Nanobody designs against an archemetzincin from a Thermoprotei archaeon

The starting design was a 122-residue nanobody that reached into the target, archemetzincin, with its CDR3 loop, while CDR1, CDR2 and part of the framework lay along a neighbouring helix. Both chains are numbered sequentially, without antibody numbering.

Target: MKYIRSNVMKSIEVSIEISEKIFQLRNEFLNKSRNQYLAEPIFYSLGKIINGYDRVLGIADIDAYSYGYNFIFGIAGYRIALVFLKRLRPEFWGEEHDKHKFLKRILKECLHELGHTFGLRHCRNPRCVMKFSNTIMDTDFKRAAFCINCSRRLEVSGIKVYSKIV

Starting design: QVQLQESGGGLVQAGGSLRLSCAASGTISSFNFAGWYRQAPGKERELVASIYGDLAPDYADSVKGRFTISRDNAKNTVYLQMNSLKPEDTAVYYCAVGRGALSGDPLIEEYWGQGTQVTVSS

Predicted starting complex, target first:
């Protein structure tokens, strides 16, 4: 968590407080036939704990899906974002253990979902963190940075961007 | 696009009851999420009660046992029954419906009402 906090703060000007609150997943959220959690009810449940913060980023070590998707790396809406870790692990894809690759994937997904909470949509630039990742390879190809256009949109919203790509 | 309009707010004495209604301008059956939020002066908007699909309703701890959410998809309406009201329940109450985006990315699509004032006097 400290790695993710520090690297988000290096990319954009925000205050981050790490919460020790444990969010319990209801059994009804688990689709047993898929062995995956449905993301939407988890997302809405965070609405009960957002008080006192501008935004909440939830991180869950589970495999999740949304209707119409076989899996998702994250989901976002108004002031709430979720990142799901299970498929970001190299081991999930049959790769060797690689802590740095795992942390970099987490950072990219956190920046992506936080970008949505600030009003950003998906970007067409394949190197921009706001590019939609259909596969883990798309996540590996994009950088943990906003392109110039997405950076300008964040700055119009009052969010200063420290690292950018072209 | 769906427009939501809350009604049923007002002034009530502590211990009393109110029933809030949220009428939608369009079909809400495709929205798995329906919820009531509230915002007291100087505080952030918080989720008070919600329904997601066929799951059991979910409530904030401060209202459990006193508030009941329901929805009627045929009437495109969401309800909040508020019993045993306390001065702490004084807030603007907002109705919302939501779903995952259907346009090929996992974004939450939400629509909000304009809010209705509930004031609970001691």
């Amino acid at each position: 968590m400290k790695y993710i906090r520090s690297n988000v703060m290096k990319s954009i000007e925000v205050s981050i407080e790490i919460s020790e609150k444990i969010f319990q997943l209801r059994n009804e959220f688990l689709n047993k036939s898929r062995n995956q959690y449905l993301a939407e009810p988890i997302f809405y449940s965070l609405g009960k704990i957002i008080n006192g913060y501008d935004r909440v980023l939830g991180i869950a070590d589970i495999d999740a899906y949304s209707y119409g998707y076989n899996f998702i790396f994250g989901i976002a809406g108004y002031r709430i974002a979720l990142v799901f870790l299970k498929r970001l692990r190299p081991e999930f894809w049959g790769e060797e253990h690689d802590k740095h690759k795992f942390l970099k994937r987490i950072l990219k997904e956190c920046l992506h979902e936080l970008g949505h909470t600030f009003g950003l949509r998906h970007c067409r630039n394949p190197r921009c963190v706001m590019k939609f990742s259909n596969t883990i390879m798309d996540t590996d190809f994009k950088r943990a940075a906003f392109c110039i256009n997405c950076s300008r949109r964040l700055e119009v919203s009052g969010i200063k961007v420290y690292s950018k790509i072209v | 696009q769906v427009q939501l309009q809350e009604s049923g707010g007002g002034l009530v004495q502590a211990g009393g009851s109110l029933r809030l209604s949220c009428a939608a301008s369009g079909t809400i059956s495709s929205f798995n999420f329906a919820g009531w939020y509230r915002q007291a002066p100087g505080k952030e908007r918080e989720l008070v009660a919600s329904i997601y699909g066929d799951l059991a309703p979910d409530y904030a701890d401060s209202v459990k046992g006193r508030f009941t959410i329901s929805r009627d998809n045929a009437k495109n309406t969401v309800y909040l029954q508020m019993n045993s009201l306390k001065p702490e329940d004084t807030a603007v109450y907002y109705c919302a419906v939501g779903r995952g985006a259907l346009s090929g990315d996992p974004l939450i699509e939400e629509y909000w009402g304009q809010g209705t004032q509930v004031t609970v006097s001691s």

In CDR3, Asp105, Pro106 and Leu107 sat by the target's His122, Ile72 and His116 respectively, and Ile108 paired its backbone with the target's Ala76. The binder's Phe33, Tyr52, Ile108 and Glu110 surrounded the target's Tyr44. All structures and binding outcomes here were computed from models of the complex, not measured.

1. The first design had isoleucine in place of Phe33, a CDR1 residue resting against the target's Tyr44. It ranked worse than the start, and the model could not place it reliably. A flat ring probably suits that tyrosine better than a short, branched chain does.

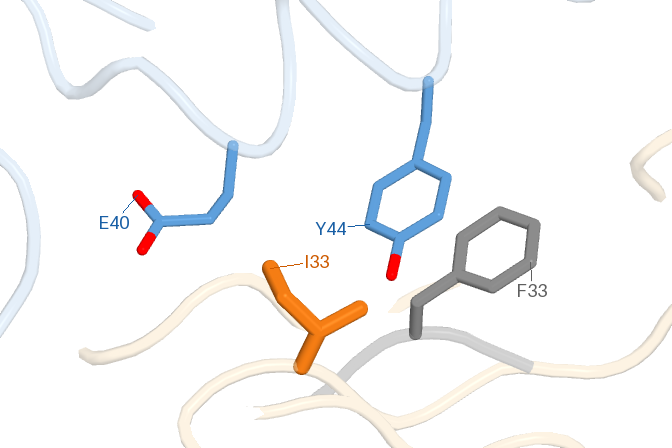
Isoleucine (orange) in place of Phe33 (gray), near the target's Glu40 and Tyr44 (blue). Throughout, dashed lines are the polar contacts of just the one model drawn; the description keeps to bonds found in a majority of the models.

2. Next came phenylalanine in place of Glu110, which also touched the target's Tyr44. This design was far more likely to bind, by the model, and became the current lead. The ring met the target's Phe43, Tyr44 and Tyr78, and the binder's Tyr37 now reached Tyr78 too. That aromatic patch is presumably a better home for a hydrophobic ring than for a charge.

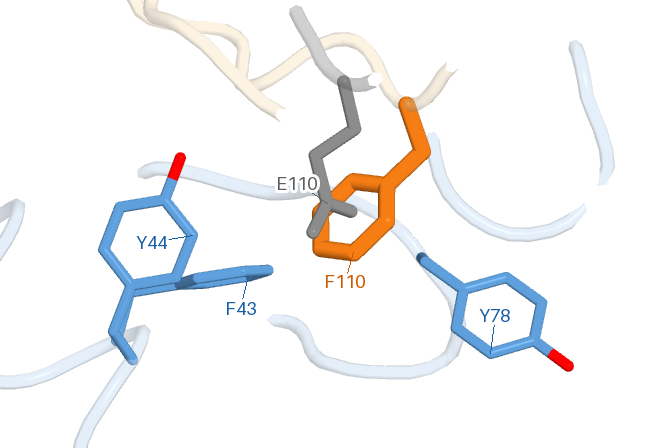
Phenylalanine in place of Glu110, with the target's Phe43, Tyr44 and Tyr78.

3. With isoleucine in place of Leu107, which lay against the target's Ala76 and His116, the modelled interaction got weaker. Isoleucine kept only His116, and several framework contacts disappeared. The contacts do not settle why so similar a side chain fared worse.

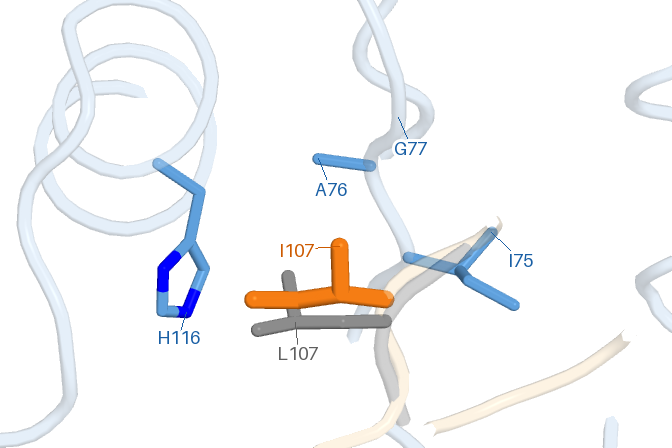
Isoleucine in place of Leu107, with the target's Ile75, Ala76, Gly77 and His116.

4. Isoleucine in place of Pro106, whose ring sat against the target's Tyr69 and Ile72, was predicted to weaken binding. It kept both partners and added the target's Ile75, though some framework contacts were lost. Proline restricts the backbone, and its hold on the loop's shape may matter more than extra contact.

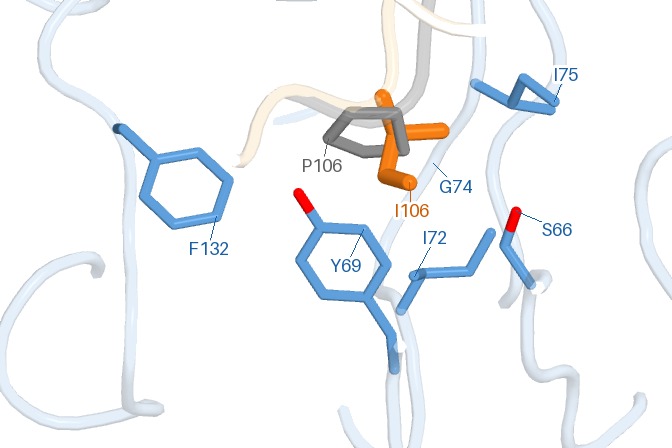
Isoleucine in place of Pro106, with the target's Tyr69, Ile72, Ile75 and Phe132.

5. This design combined leucine in place of Tyr52 with aspartate in place of Phe110. The tyrosine had touched the target's Pro41 and Tyr44, and the phenylalanine the aromatic patch. It ranked far worse, with no dependable binding position. Removing rings from both sides of the target's Tyr44 is a plausible cause, but the replacements cannot be judged separately.

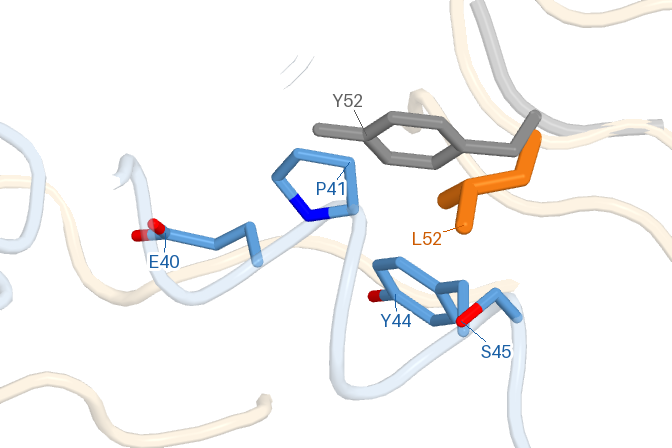
Leucine in place of Tyr52, laid onto the earlier design's pose, with the target's Glu40, Pro41 and Tyr44.

6. Methionine in place of Pro106 came with glycine in place of Leu107, altering the residues that touched the target's Tyr69, Ile72, Ala76 and His116. The modelled interaction got much weaker, and the nanobody's placement became uncertain. Together the replacements probably loosened the loop and stripped it of hydrophobic surface.

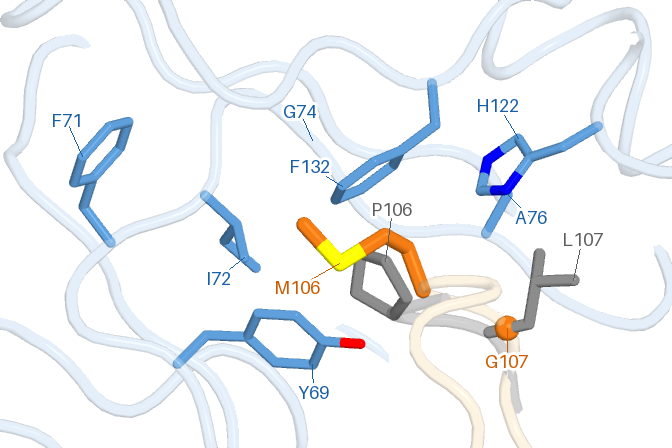
Methionine and glycine in place of Pro106 and Leu107, with the target's Tyr69, Ile72, Ala76 and Phe132.

7. Glycine in place of Asp58 changed a CDR2 residue that formed a salt bridge with the target's Lys48. The design was less likely to bind, by the model. Glycine made no lasting contact, and the framework found different partners, suggesting that the charge pair had helped position the nanobody.

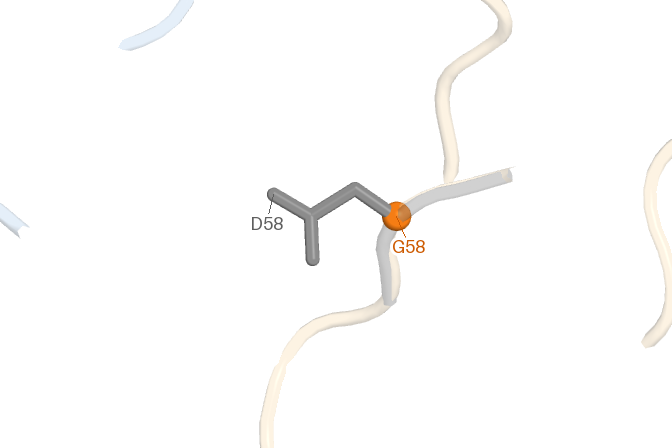
Glycine in place of Asp58, with the old binder laid onto the new pose and no target residue near enough to draw.

8. Phenylalanine in place of Leu107, beside the target's Ala76 and His116, ranked about the same, so the current lead stayed. The ring kept both contacts and added the target's Gly77, while the binder's Asp105 lost a backbone hydrogen bond to the target's Tyr69. There seems to be room here, but no reward for filling it.

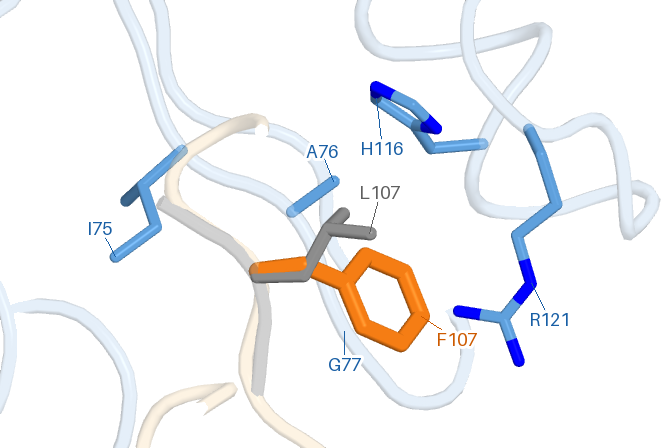
Phenylalanine in place of Leu107, with the target's Ala76, Gly77 and His116.

9. In CDR2, lysine in place of Leu55 was paired with aspartate in place of Tyr59. The leucine had touched the target's Phe29, and the tyrosine had a backbone hydrogen bond with the target's Lys48. The pair was predicted to weaken binding. Neither new residue held on to the target, and the framework contacts shifted. Either lost contact could have contributed.

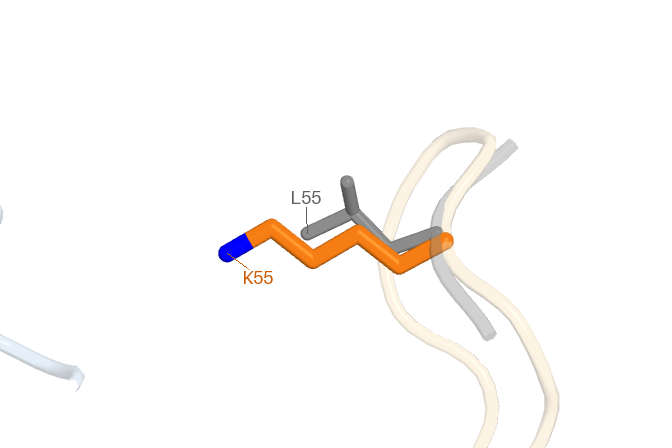
Lysine in place of Leu55, with the old binder laid onto the new pose and no target residue near enough to draw.

10. Methionine in place of Asp105 changed a residue that hydrogen-bonded to the target's His122 and, through the backbone, to Tyr69. It ranked far worse, and the model found no reliable arrangement. Methionine cannot match a carboxylate's hydrogen bonds, which this histidine-rich spot appears to favor.

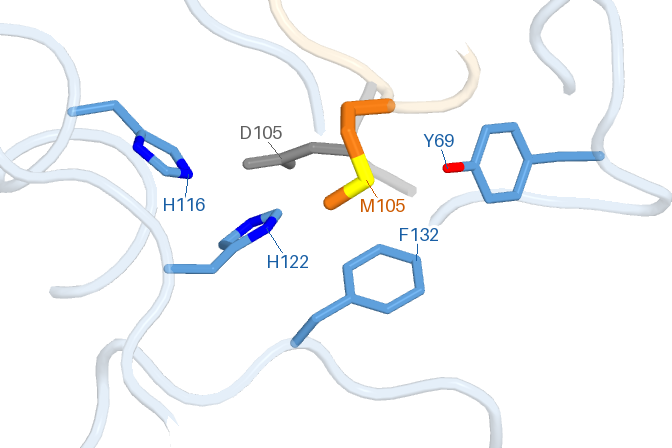
Methionine in place of Asp105, with the target's Tyr69, His116, His122 and Phe132.

11. With glutamine in place of Pro106, the neighbour of the target's Tyr69 and Ile72, the modelled interaction got weaker. Glutamine left Tyr69 but touched the target's Ile72, Ile75 and Phe132 and made a backbone hydrogen bond with Ala76. As with isoleucine, framework contacts were lost, again suggesting that proline helps seat the loop.

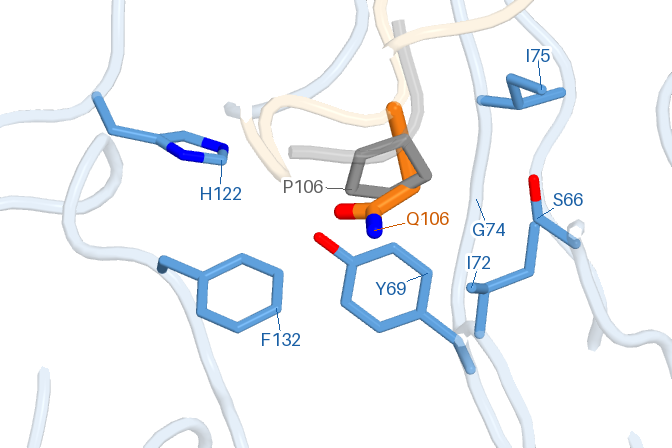
Glutamine in place of Pro106, with the target's Tyr69, Ile72, Ile75 and Phe132.

12. This design had tyrosine in place of Phe33, against the target's Tyr44, and leucine in place of Gly100, which had no consistent partner. It ranked better and became the current lead. Tyrosine kept the ring contact, leucine grazed the target's Glu40, Ser66, Tyr67, Tyr69 and Ile75, and the binder's Asp105 gained a hydrogen bond to the target's His116. Fuller packing may have helped, but neither replacement can take the credit alone.

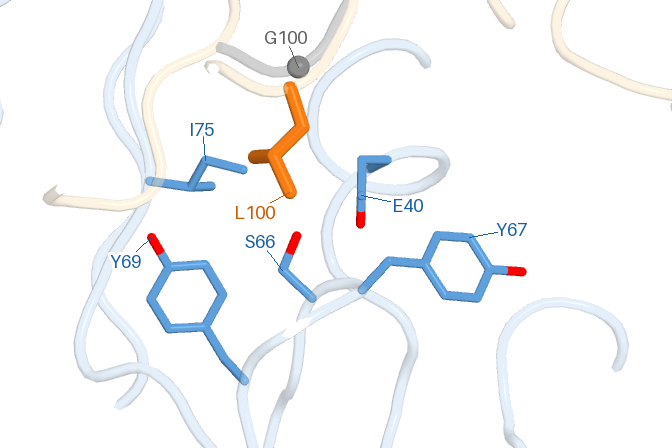
Leucine in place of Gly100, with the target's Glu40, Ser66, Tyr67, Tyr69 and Ile75.

13. Glutamate in place of Tyr52 came with isoleucine in place of Leu55. The tyrosine had rested on the target's Glu40, Pro41 and Tyr44, and the leucine on its Glu28 and Phe29. The design was much less likely to bind, by the model, and had no trustworthy placement. Losing a ring and putting a negative charge near the target's Glu40 could explain this, though the isoleucine may share the blame.

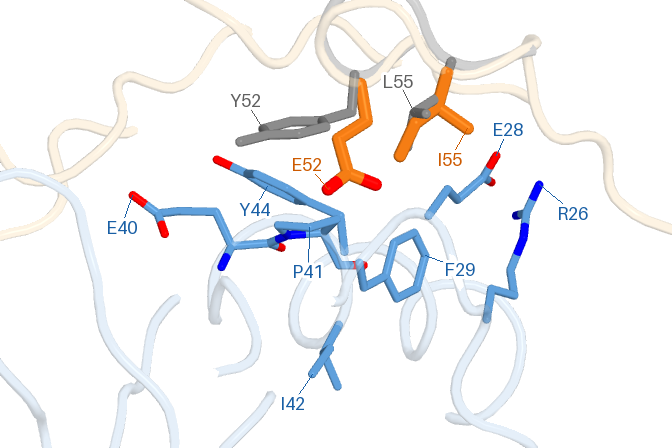
Glutamate and isoleucine in place of Tyr52 and Leu55, laid onto the earlier design's pose, with the target's Glu28, Phe29, Glu40, Pro41 and Tyr44.

14. Alanine in place of Gly98, a CDR3 residue that only brushed the target's Tyr44, was predicted to strengthen binding, and this design became the current lead. The alanine made firmer contact with that tyrosine. Its methyl group probably filled a small gap and may also have steadied the base of the loop.

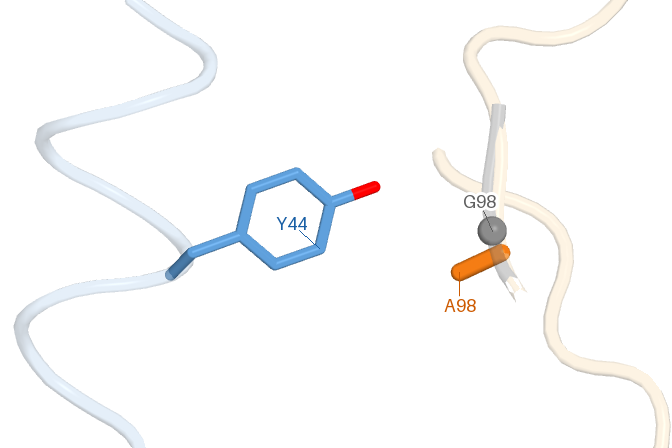
Alanine in place of Gly98, with the target's Tyr44.

15. Glycine in place of Phe110 removed the ring lying against the target's Phe43, Tyr44 and Tyr78. The modelled interaction got much weaker. Glycine had no stable contact, and some framework contacts went too, consistent with the ring anchoring this side of the interface.

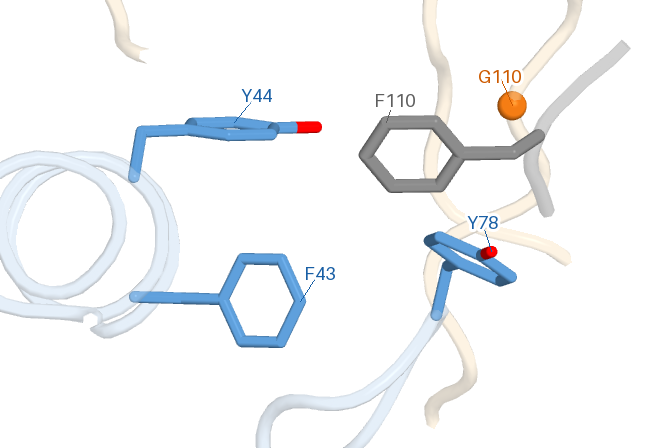
Glycine in place of Phe110, with the target's Phe43, Tyr44 and Tyr78.

16. Valine in place of Leu100, which touched the target's Ser66, was combined with valine in place of Leu107, beside the target's Ala76 and His116. The ranking was essentially unchanged, and the current lead stayed. Val100 met the target's Glu40 instead, and Val107 kept only His116. Isoleucine had lost the same Ala76 contact, so that loss alone probably does not explain its poorer result.

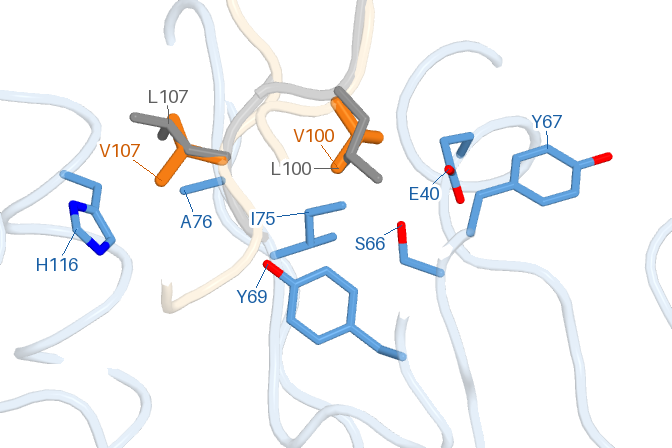
Valines in place of Leu100 and Leu107, with the target's Glu40, Ser66, Ala76 and His116.

17. Valine in place of Phe110, the ring against the target's Phe43, Tyr44 and Tyr78, ranked far worse. Valine only skimmed Tyr78. Hydrophobicity alone seems insufficient here, since the side chain must also be large enough to span the patch.

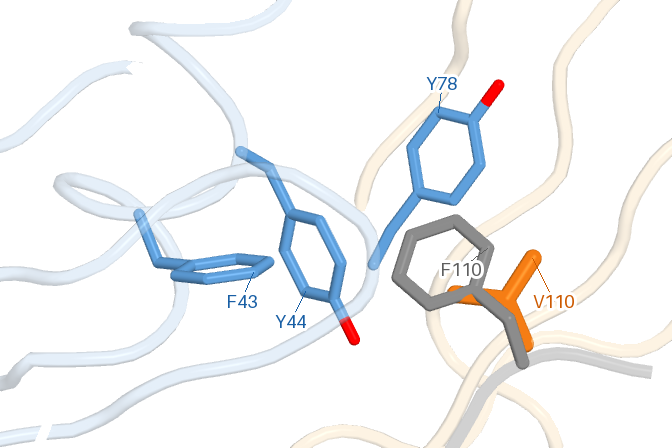
Valine in place of Phe110, with the target's Phe43, Tyr44 and Tyr78.

Design 14 was the best overall. It carried Tyr33, Ala98, Leu100 and Phe110, ranked far better than the start, and had a confidently predicted interface.

Final design: QVQLQESGGGLVQAGGSLRLSCAASGTISSFNYAGWYRQAPGKERELVASIYGDLAPDYADSVKGRFTISRDNAKNTVYLQMNSLKPEDTAVYYCAVARLALSGDPLIEFYWGQGTQVTVSS

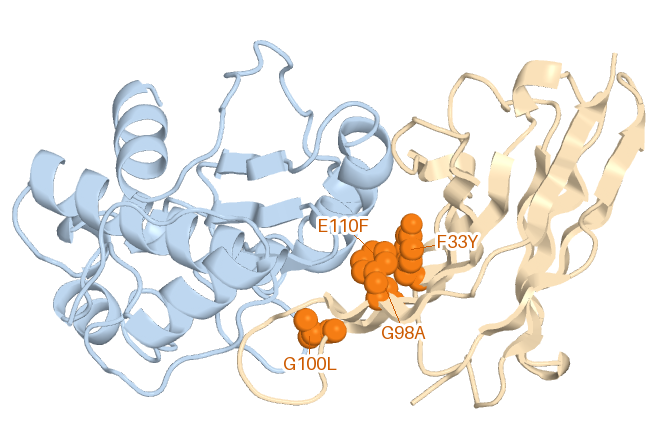
The final complex, with the target in pale blue, the binder in pale orange and the side chains that differ from the start as orange spheres.

The predictions favor a binder that surrounds the target's Tyr44. Above all, that means a large aromatic side chain at binder position 110, spanning the target's Phe43, Tyr44 and Tyr78. They also favor a ring at 33, alanine over glycine at 98, and probably tyrosine at 52, although that position was only changed alongside others.

Further along CDR3, they favor Asp105 among the target's His112, His116 and His122, followed by Pro106 to shape the loop. The binder's Ile108 kept its backbone pairing with the target's Ala76 but was never varied. Positions 100 and 107 allowed some choice of hydrophobic side chain, though isoleucine at 107 ranked worse. In CDR2, Asp58 supplied a useful opposite charge for the target's Lys48.

By these predictions, the things to avoid are small or acidic residues at 110, giving up the rings around the target's Tyr44, removing the carboxylates at 58 or 105, and trading Pro106 for extra contacts.